Q: How does a binder grip a surface where greasy leucine and valine side chains sit among charged and polar groups?

A: It has to cover the hydrocarbon while giving any buried polar groups a partner. Here that surface belongs to an FHA domain-containing protein from the BOP clade, and the binder is a nanobody, numbered sequentially along its chain. All structures and binding effects are computed, not measured.

Q: These are the starting sequences.

Target: HGHPHTMLCGMVMCQYSQIGLEPLYVHRMSHYLFGRERRIADIPTDHPSCSKQHAVLQYRLVEKEQPDGMMSKQVRPYLMDLGSTNGTFINEDRIESHRYYELFERDNIKFGNSSREYVLLHENSTD

Nanobody: QVQLQESGGGLVQAGGSLRLSCAVSGSISSVINMDWYRQAPGKQRELVASLIRLKIPVYADSVKGRFTITRDNAKNTVYLQMNSLKPEDTAVYYCHADAESEGYRGTVEEYWGQGTQVTVSS

Predicted starting complex, target first:
């Protein structure tokens, strides 16, 4: 592939389609809007079951407790459904609208009734 | 840094209206989203309304059709117009912002106001 990988948190979002797996470049912005309306969406979902503004991905700076009890700052990807008609699904589970959900490597994301799958991978895992 | 100051809370009868204001100061150009949350006694804080990218309004189902979030760019102020208020709308309302981090490029940091009490009497 000639496409650059996402480096914000070492994660790359890849889109599965009927024609193959394609990486999405999600390292240049702090947030990405998913939706059917191409003029507004950063990542068009291109399916009539998806809302015009469906979900937002944000890279958030959070503090996490490590096993030794020390706190560290980490950049983590979070996904929020914007009140979509047909829902947002993480690993086949419909998520609650208007709540941020932390994403982890290999989480599978689907919007509405689209067969298009998005998977979150670490850059090293895709090679 | 972003600073948020709410105002406009108070006591109102059921069926009445109230408008909350959130004045935004500091690194205003870094703000991505402006939101209103609320927390009733004994309940978890919940999203009420958002202005995504300062343009796209989003509402919780419980307030849709009754509340309207708007922004006045000249005053750097976000409003929550609350109509047809119900006793269950009684809560502390918090202004919230997502903003670009200065120290960690490409990341979002959260900022909270101190909250304003809204009490809806029957």
């Amino acid at each position: 592939h000639g496409h650059p990988h996402t480096m914000l948190c070492g994660m790359v979002m890849c889109q599965y389609s009927q024609i193959g797996l394609e990486p999405l470049y999600v390292h240049r912005m702090s947030h990405y809007l998913f939706g059917r309306e191409r003029r507004i969406a950063d990542i068009p979902t291109d399916h009539p079951s998806c809302s015009k503004q469906h979900a937002v991905l944000q890279y958030r700076l959070v503090e996490k407790e490590q096993p030794d009890g020390m706190m560290s700052k980490q950049v983590r990807p979070y996904l929020m459904d914007l009140g979509s008609t047909n829902g947002t699904f993480i690993n086949e589970d419909r998520i609650e609208s208007h709540r941020y959900y932390e994403l982890f490597e290999r989480d599978n994301i689907k919007f509405g009734n689209s067969s298009r799958e998005y998977v979150l991978l670490h850059e090293n895992s895709t090679d | 840094q972003v600073q948020l100051q709410e105002s406009g809370g108070g006591l109102v009868q059921a069926g009445g209206s109230l408008r909350l204001s959130c004045a935004v100061s500091g690194s205003i150009s870094s703000v991505i989203n402006m939101d209103w949350y609320r927390q009733a006694p004994g309940k978890q804080r919940e999203l009420v309304a958002s202005l995504i990218r300062l343009k796209i309004p989003v509402y919780a189902d419980s307030v849709k059709g009754r509340f309207t979030i708007t922004r006045d760019n000249a005053k750097n102020t976000v409003y929550l117009q609350m109509n047809s208020l119900k006793p269950e709308d009684t809560a502390v309302y918090y202004c919230h912002a997502d903003a670009e981090s200065e120290g960690y490029r490409g990341t979002v940091e959260e900022y909270w106001g101190q909250g304003t009490q809204v009490t809806v009497s029957s």

Are the nanobody changes Gly103 to Tyr, Tyr104 to Val and Gly106 to Tyr likely to hurt the interaction?

A: No, they are predicted to help, and this becomes the working design. All lie in the CDR3 loop. Tyr106 rests against target Arg28 and Met29, where glycine offered little surface. Val104 keeps target Leu61 but loses Lys73, and Tyr103 makes no lasting contact. Binder Thr107 also gains target Arg60 and Leu61. Added packing may explain the improvement, though no single change can be credited.

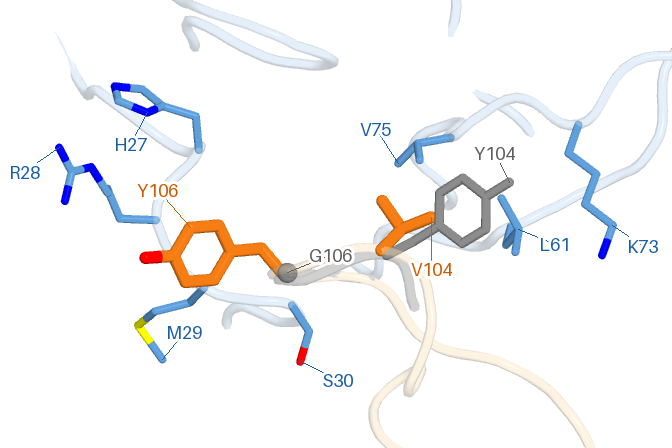
Tyr104 to Val and Gly106 to Tyr near target Arg28, Met29 and Leu61, with old side chains gray, new ones orange and target residues blue. Here and below, any dashes link polar atoms that lie close in one sampled model; the text follows the consensus of the predictions, so the two can differ.

Q: Will Asn33 to Glu, Val104 to Thr and Tyr106 to Leu let the binder engage more strongly?

A: No, predicted binding is far weaker. In CDR1, Glu33 keeps the hydrogen bond to target Gln58 and adds target Tyr100. But the more polar Thr104 leaves target Leu61, as do binder Thr107 and Glu109, and Leu106 loses target Met29. Lost hydrophobic cover may outweigh the new bond.

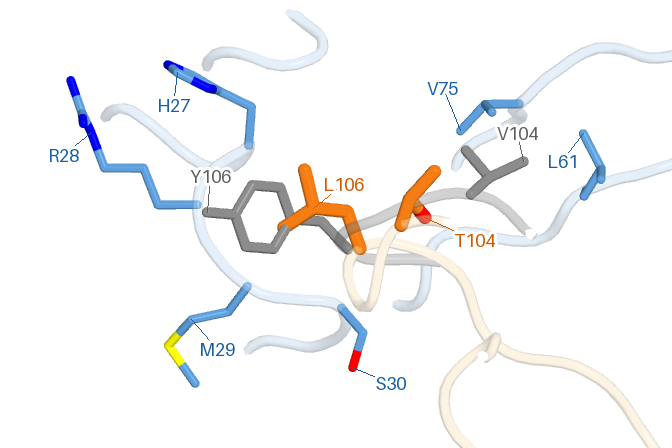
Tyr106 to Leu and Val104 to Thr near target Arg28, Met29 and Leu61.

Q: Do Ile32 to Leu, Glu109 to Gln and Glu110 to Lys weaken the interaction?

A: Yes, greatly, in the prediction, with no reliable binding pose. Ile32 had lain against target His31, Glu109 against target Leu61, and Glu110 formed a salt bridge with target Arg60. Lysine there would face a like charge, a plausible source of trouble.

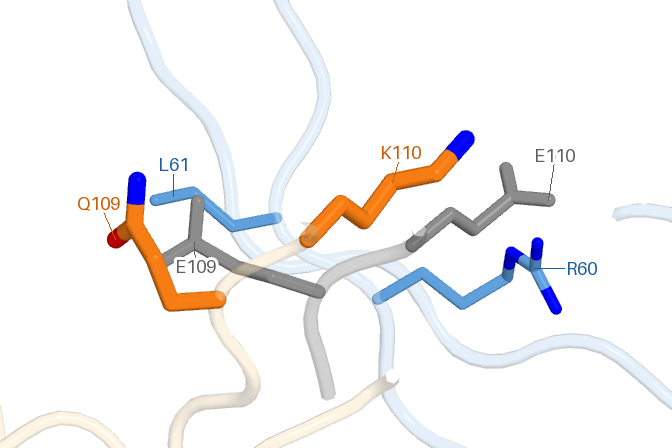
Glu110 to Lys and Glu109 to Gln near target Arg60 and Leu61.

Q: Are Ile32 to Phe and Tyr106 to Ile likely to hurt?

A: Yes, they likely do. Phe32 still meets target His31, but Ile106 holds only target Met29, giving up Arg28. Binder Tyr59 also loses its backbone hydrogen bond to target His98, suggesting that the fit shifts beyond the changed sites.

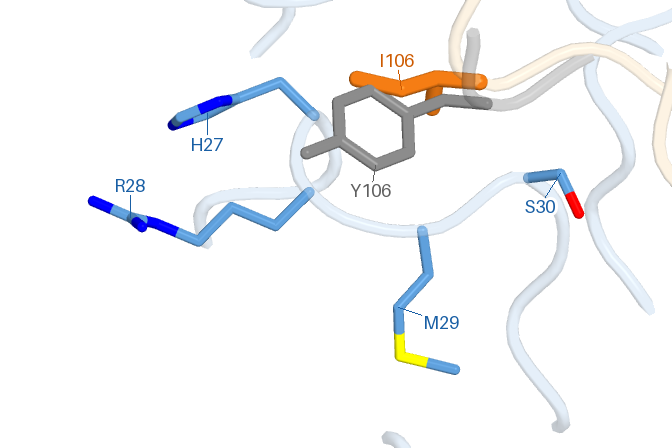
Tyr106 to Ile near target Arg28 and Met29.

Q: Will Met34 to Leu and Thr107 to Ala strengthen engagement?

A: Yes, binding is predicted to be stronger, and both changes join the working design. Position 34 in CDR1 has no lasting target contact either way. Ala107 stays against target Val75 while dropping Arg60 and Leu61. The contacts don't explain the gain, though a smaller side chain might let the loop settle better.

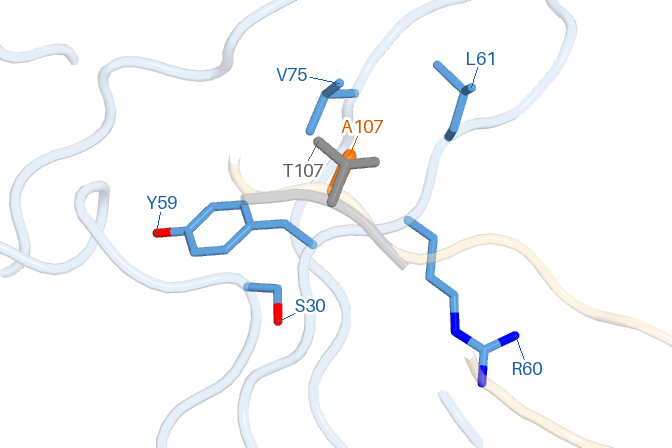
Thr107 to Ala near target Arg60, Leu61 and Val75.

Q: Do Ile56 to Tyr, Tyr106 to Val and Ala107 to Glu weaken the interaction?

A: Yes, the modelled interaction is much weaker, and its pose is uncertain. Ile56 in CDR2 had rested on target Gln53, and Tyr106 on target Arg28 and Met29. Glu107 would bring a charge beside the nonpolar target Val75, which may be costly.

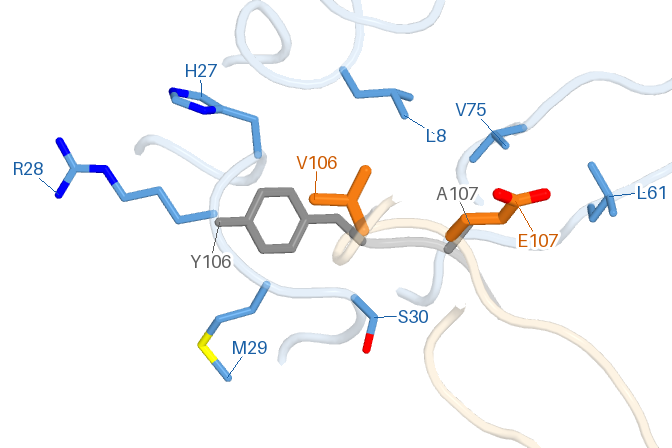
Tyr106 to Val and Ala107 to Glu near target Arg28, Met29 and Val75.

Q: Are Arg53 to Tyr, Val58 to Leu and Tyr106 to Asp likely to hurt?

A: Yes, a large loss is predicted. Arg53 in CDR2 had a salt bridge to target Asp42 and hydrogen bonds to target His31 and the Ile40 backbone. Tyr53 trades these for contacts around target Leu33 and Val56. Leu58 adds target His98 alongside Leu82, while Asp106 loses target Arg28. The new packing probably cannot replace the charge pair.

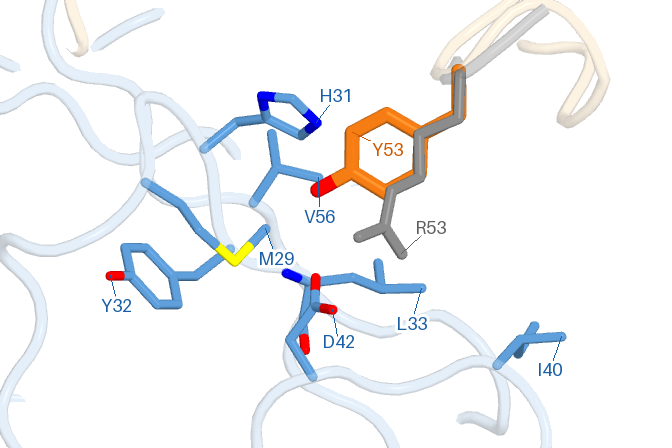
Arg53 to Tyr near target His31, Leu33, Ile40 and Asp42.

Q: Will Asp98 to Glu, Tyr106 to Phe and Glu109 to Asp strengthen engagement?

A: No, weaker binding is expected. In CDR3, Glu98 keeps the salt bridge to target Arg60 and reaches target Gln58 and Tyr100, but binder Asn33 loses its bond to that glutamine. Phe106 preserves the tyrosine's contacts, while the shorter Asp109 only grazes target Leu61. Even with charges conserved, length seems to matter.

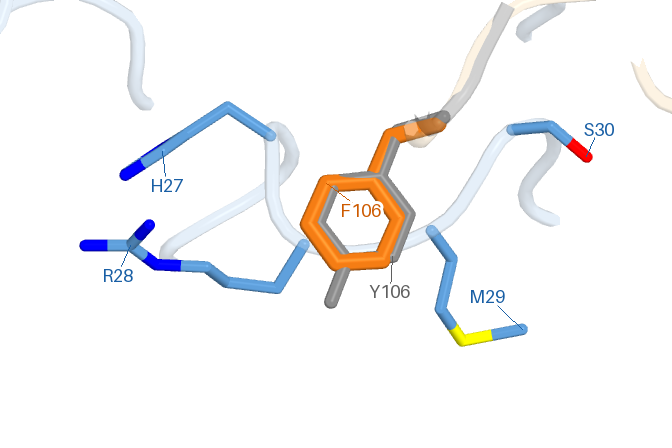
Tyr106 to Phe near target Arg28 and Met29.

Q: Do Ile32 to Tyr, Ser101 to Trp and Val104 to Met weaken the interaction?

A: Yes, the computed interaction is far weaker. Tyr32 keeps target His31, and Trp101 reaches target Thr6 and Leu61, which serine scarcely brushed. But Met104 swaps the hydrophobic patch of target Leu8, Leu61 and Val75, which Val104 covers in the working design, for Thr6. Binder Glu100 also loses its hydrogen bond to target Ser30. The added bulk may displace CDR3.

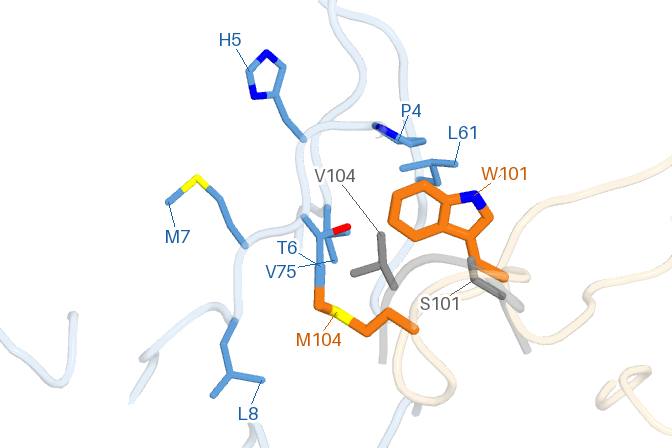
Val104 to Met and Ser101 to Trp near target Thr6, Leu8, Leu61 and Val75.

Q: Are Asn33 to Tyr, Asp98 to Val and Val108 to Gln likely to hurt?

A: Yes, severely, by prediction, and no dependable pose emerges. Val98 cannot pair with target Arg60, and Tyr33 replaces a small partner of target Gln58. Val108 had sat against target Ser30, its backbone hydrogen-bonded to those of target Tyr59 and Leu61. Any of these disturbances could be responsible.

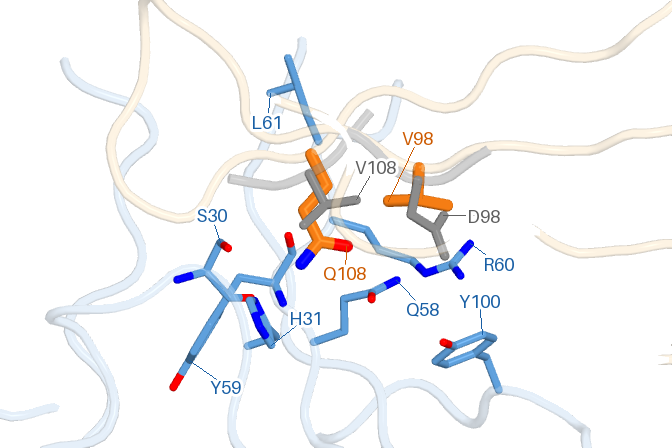
Val108 to Gln and Asp98 to Val, laid onto the earlier design's pose, near target Ser30, Tyr59 and Arg60.

Q: Will Ile32 to Val, Val58 to Pro and Arg105 to Lys strengthen engagement?

A: No, predicted binding falls sharply. The shorter Val32 hardly reaches target His31, Pro58 keeps target Leu82, and Lys105 loses the arginine's faint touch on target Leu8. Contacts appear elsewhere, but binder Asn33, Ile52 and Val108 lose theirs with target Gln58, Leu82 and Ser30, respectively. Proline may distort the CDR2 backbone.

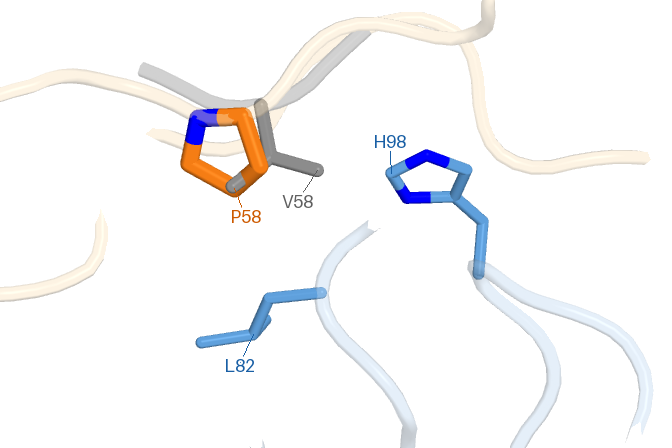
Val58 to Pro near target Leu82 and His98.

Q: Do Glu100 to Tyr and Ala107 to Tyr weaken the interaction?

A: Yes, the prediction is far poorer, with no trustworthy pose. Binder Glu100 had hydrogen-bonded to target Ser30, and Ala107 fitted against target Val75. There may be too little room for aromatic rings.

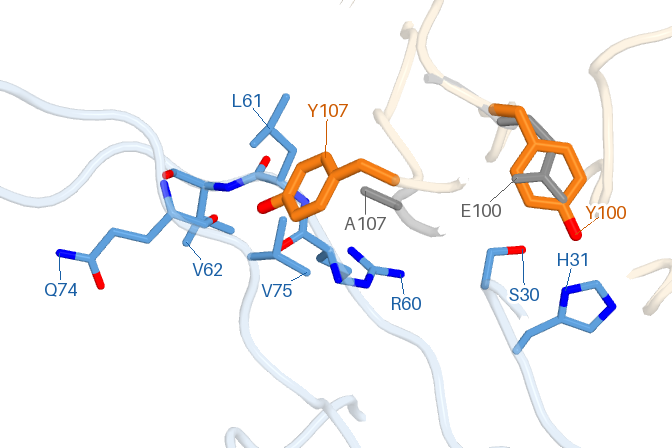
Ala107 to Tyr and Glu100 to Tyr, laid onto the earlier design's pose, near target Ser30 and Val75.

Q: Are Val58 to Arg, Ser101 to Pro and Tyr106 to Asn likely to hurt?

A: Yes, they are predicted to. Arg58 adds hydrogen bonds to target Gln53 and the Leu82 backbone, and Asn106 to the target His27 backbone, both keeping their packing. Pro101 makes no lasting contact, and binder Val108 loses target Ser30. New polar bonds may not repay the cost of shedding water.

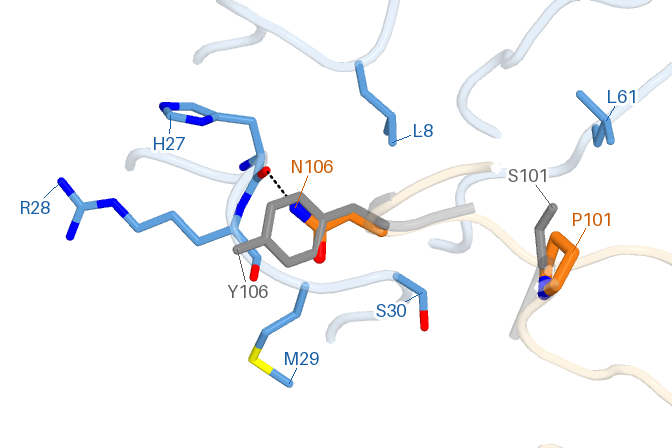
Tyr106 to Asn and Ser101 to Pro near target His27, Arg28 and Met29.

Q: Will Ile52 to Leu and Glu100 to Asp strengthen engagement?

A: No, predicted strength is about the same, so the working design stands. Leu52 still covers target Leu82, and Asp100 still bonds to target Ser30, as suits such similar side chains. Binder Asn33 and Asp98 lose their links to target Gln58 and Arg60, so those may be dispensable.

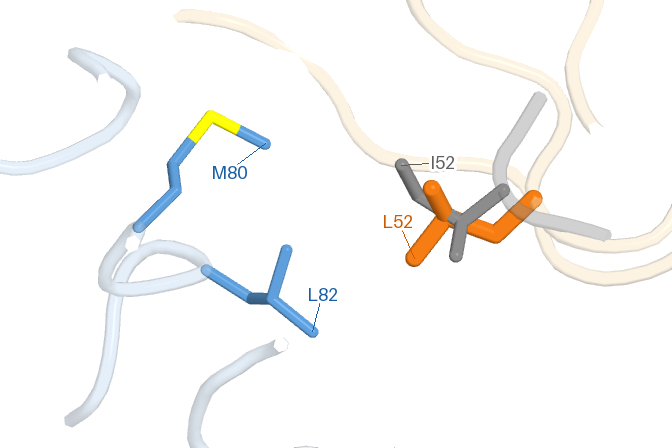
Ile52 to Leu near target Met80 and Leu82.

Q: Do Ile56 to Arg and Val108 to Tyr weaken the interaction?

A: Yes, modelled binding is much weaker, without a convincing pose. Arg56 brings a long, charged side chain to where isoleucine met target Gln53. Tyr108 may crowd target Ser30 and disrupt the backbone pairing with the target's strand.

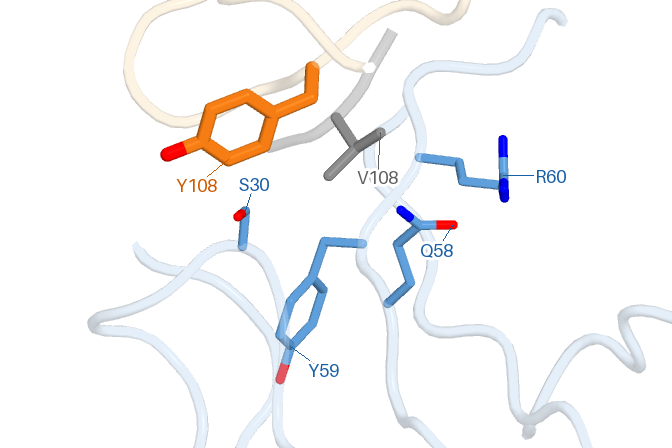
Val108 to Tyr near target Ser30, Gln58, Tyr59 and Arg60.

Q: Are Asn33 to His, Ser101 to Ala and Ala107 to Ile likely to hurt?

A: Yes, a steep drop is predicted. His33 keeps the bond to target Gln58, Ala101 makes no lasting contact, and Ile107 still meets target Val75. Yet binder Val104 and Glu109 both leave target Leu61, as though the larger isoleucine props the loop away.

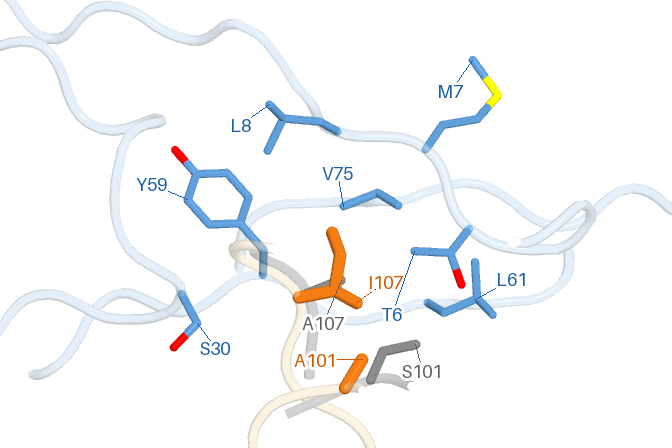
Ala107 to Ile and Ser101 to Ala near target Leu61 and Val75.

Q: Will Arg53 to Lys, Val104 to Tyr and Tyr106 to Gly strengthen engagement?

A: No, about equal strength is expected, and the working design stays. Lys53 loses the arginine's hydrogen bonds but retains the salt bridge to target Asp42 and packing on target His31. Tyr104 returns to target Leu61 and Lys73, and Gly106 makes only glancing contact. Apparently neither Val104 nor Tyr106 is essential in this combination.

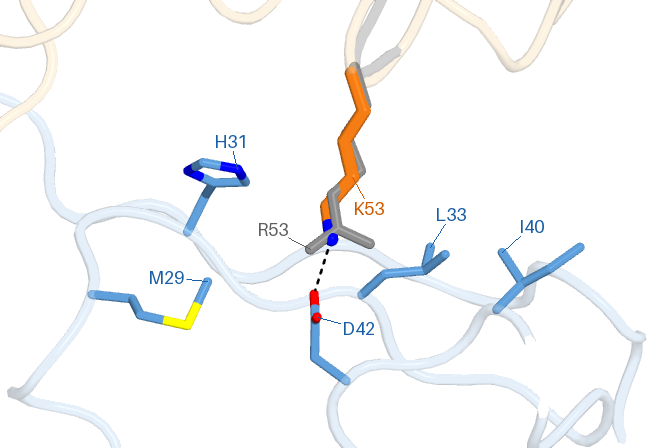
Arg53 to Lys near target His31, Ile40 and Asp42.

Q: Do Ile32 to Leu, Arg53 to Ala and Tyr106 to Phe weaken the interaction?

A: Yes, predicted binding is far weaker. Leu32 and Phe106 keep their predecessors' contacts, but Ala53 reaches nothing, and binder Val108 loses target Ser30. Leaving target Asp42 without its positive partner is the likeliest cause.

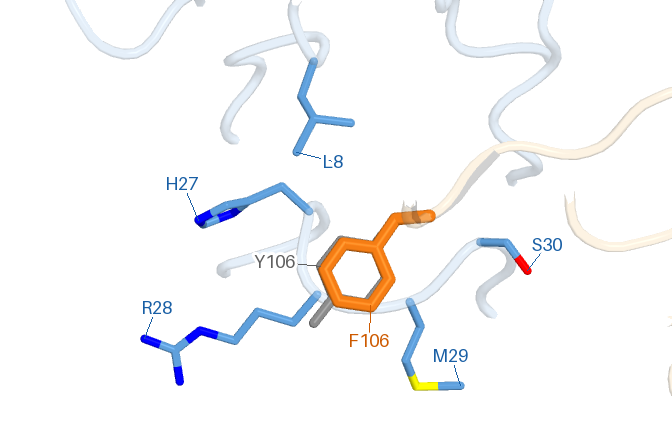
Tyr106 to Phe near target Arg28 and Met29.

Q: Which design comes out best overall?

A: The one carrying Met34 to Leu, Gly103 to Tyr, Tyr104 to Val, Gly106 to Tyr and Thr107 to Ala. It is predicted to bind far better than the start, with moderate confidence in its interface.

Its sequence: QVQLQESGGGLVQAGGSLRLSCAVSGSISSVINLDWYRQAPGKQRELVASLIRLKIPVYADSVKGRFTITRDNAKNTVYLQMNSLKPEDTAVYYCHADAESEYVRYAVEEYWGQGTQVTVSS

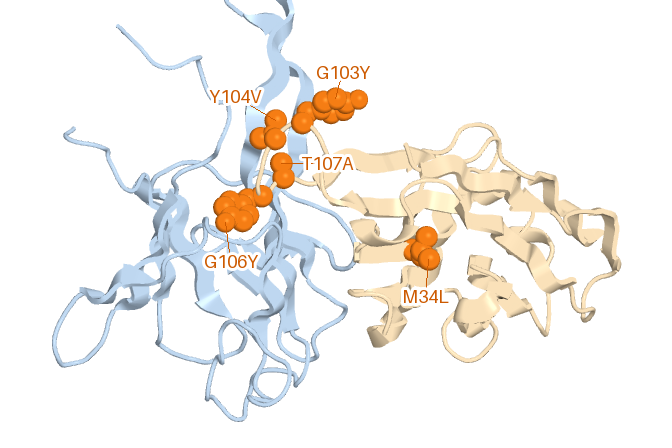
The whole final complex, with the target pale blue, the binder pale orange and side chains that differ from the start as orange spheres.

Q: What does this target want from a binder?

A: The predictions favor a positive side chain at binder position 53, facing target Asp42, and acidic ones at 98 and 110, near target Arg60. They favor Val108 pairing its backbone with the target's strand, a small residue at 107 against target Val75, and Val104 or Tyr104 together with Glu109 covering target Leu61. Aliphatic side chains at 32, 52, 56 and 58 supply packing on target His31, Leu82 and Gln53, while Tyr106 appears optional.

Because the changes came in groups, these preferences are inferences. The predictions argue against removing the charge at 53, reversing it at 110, enlarging 107 or 108, and giving up hydrophobic cover for extra hydrogen bonds.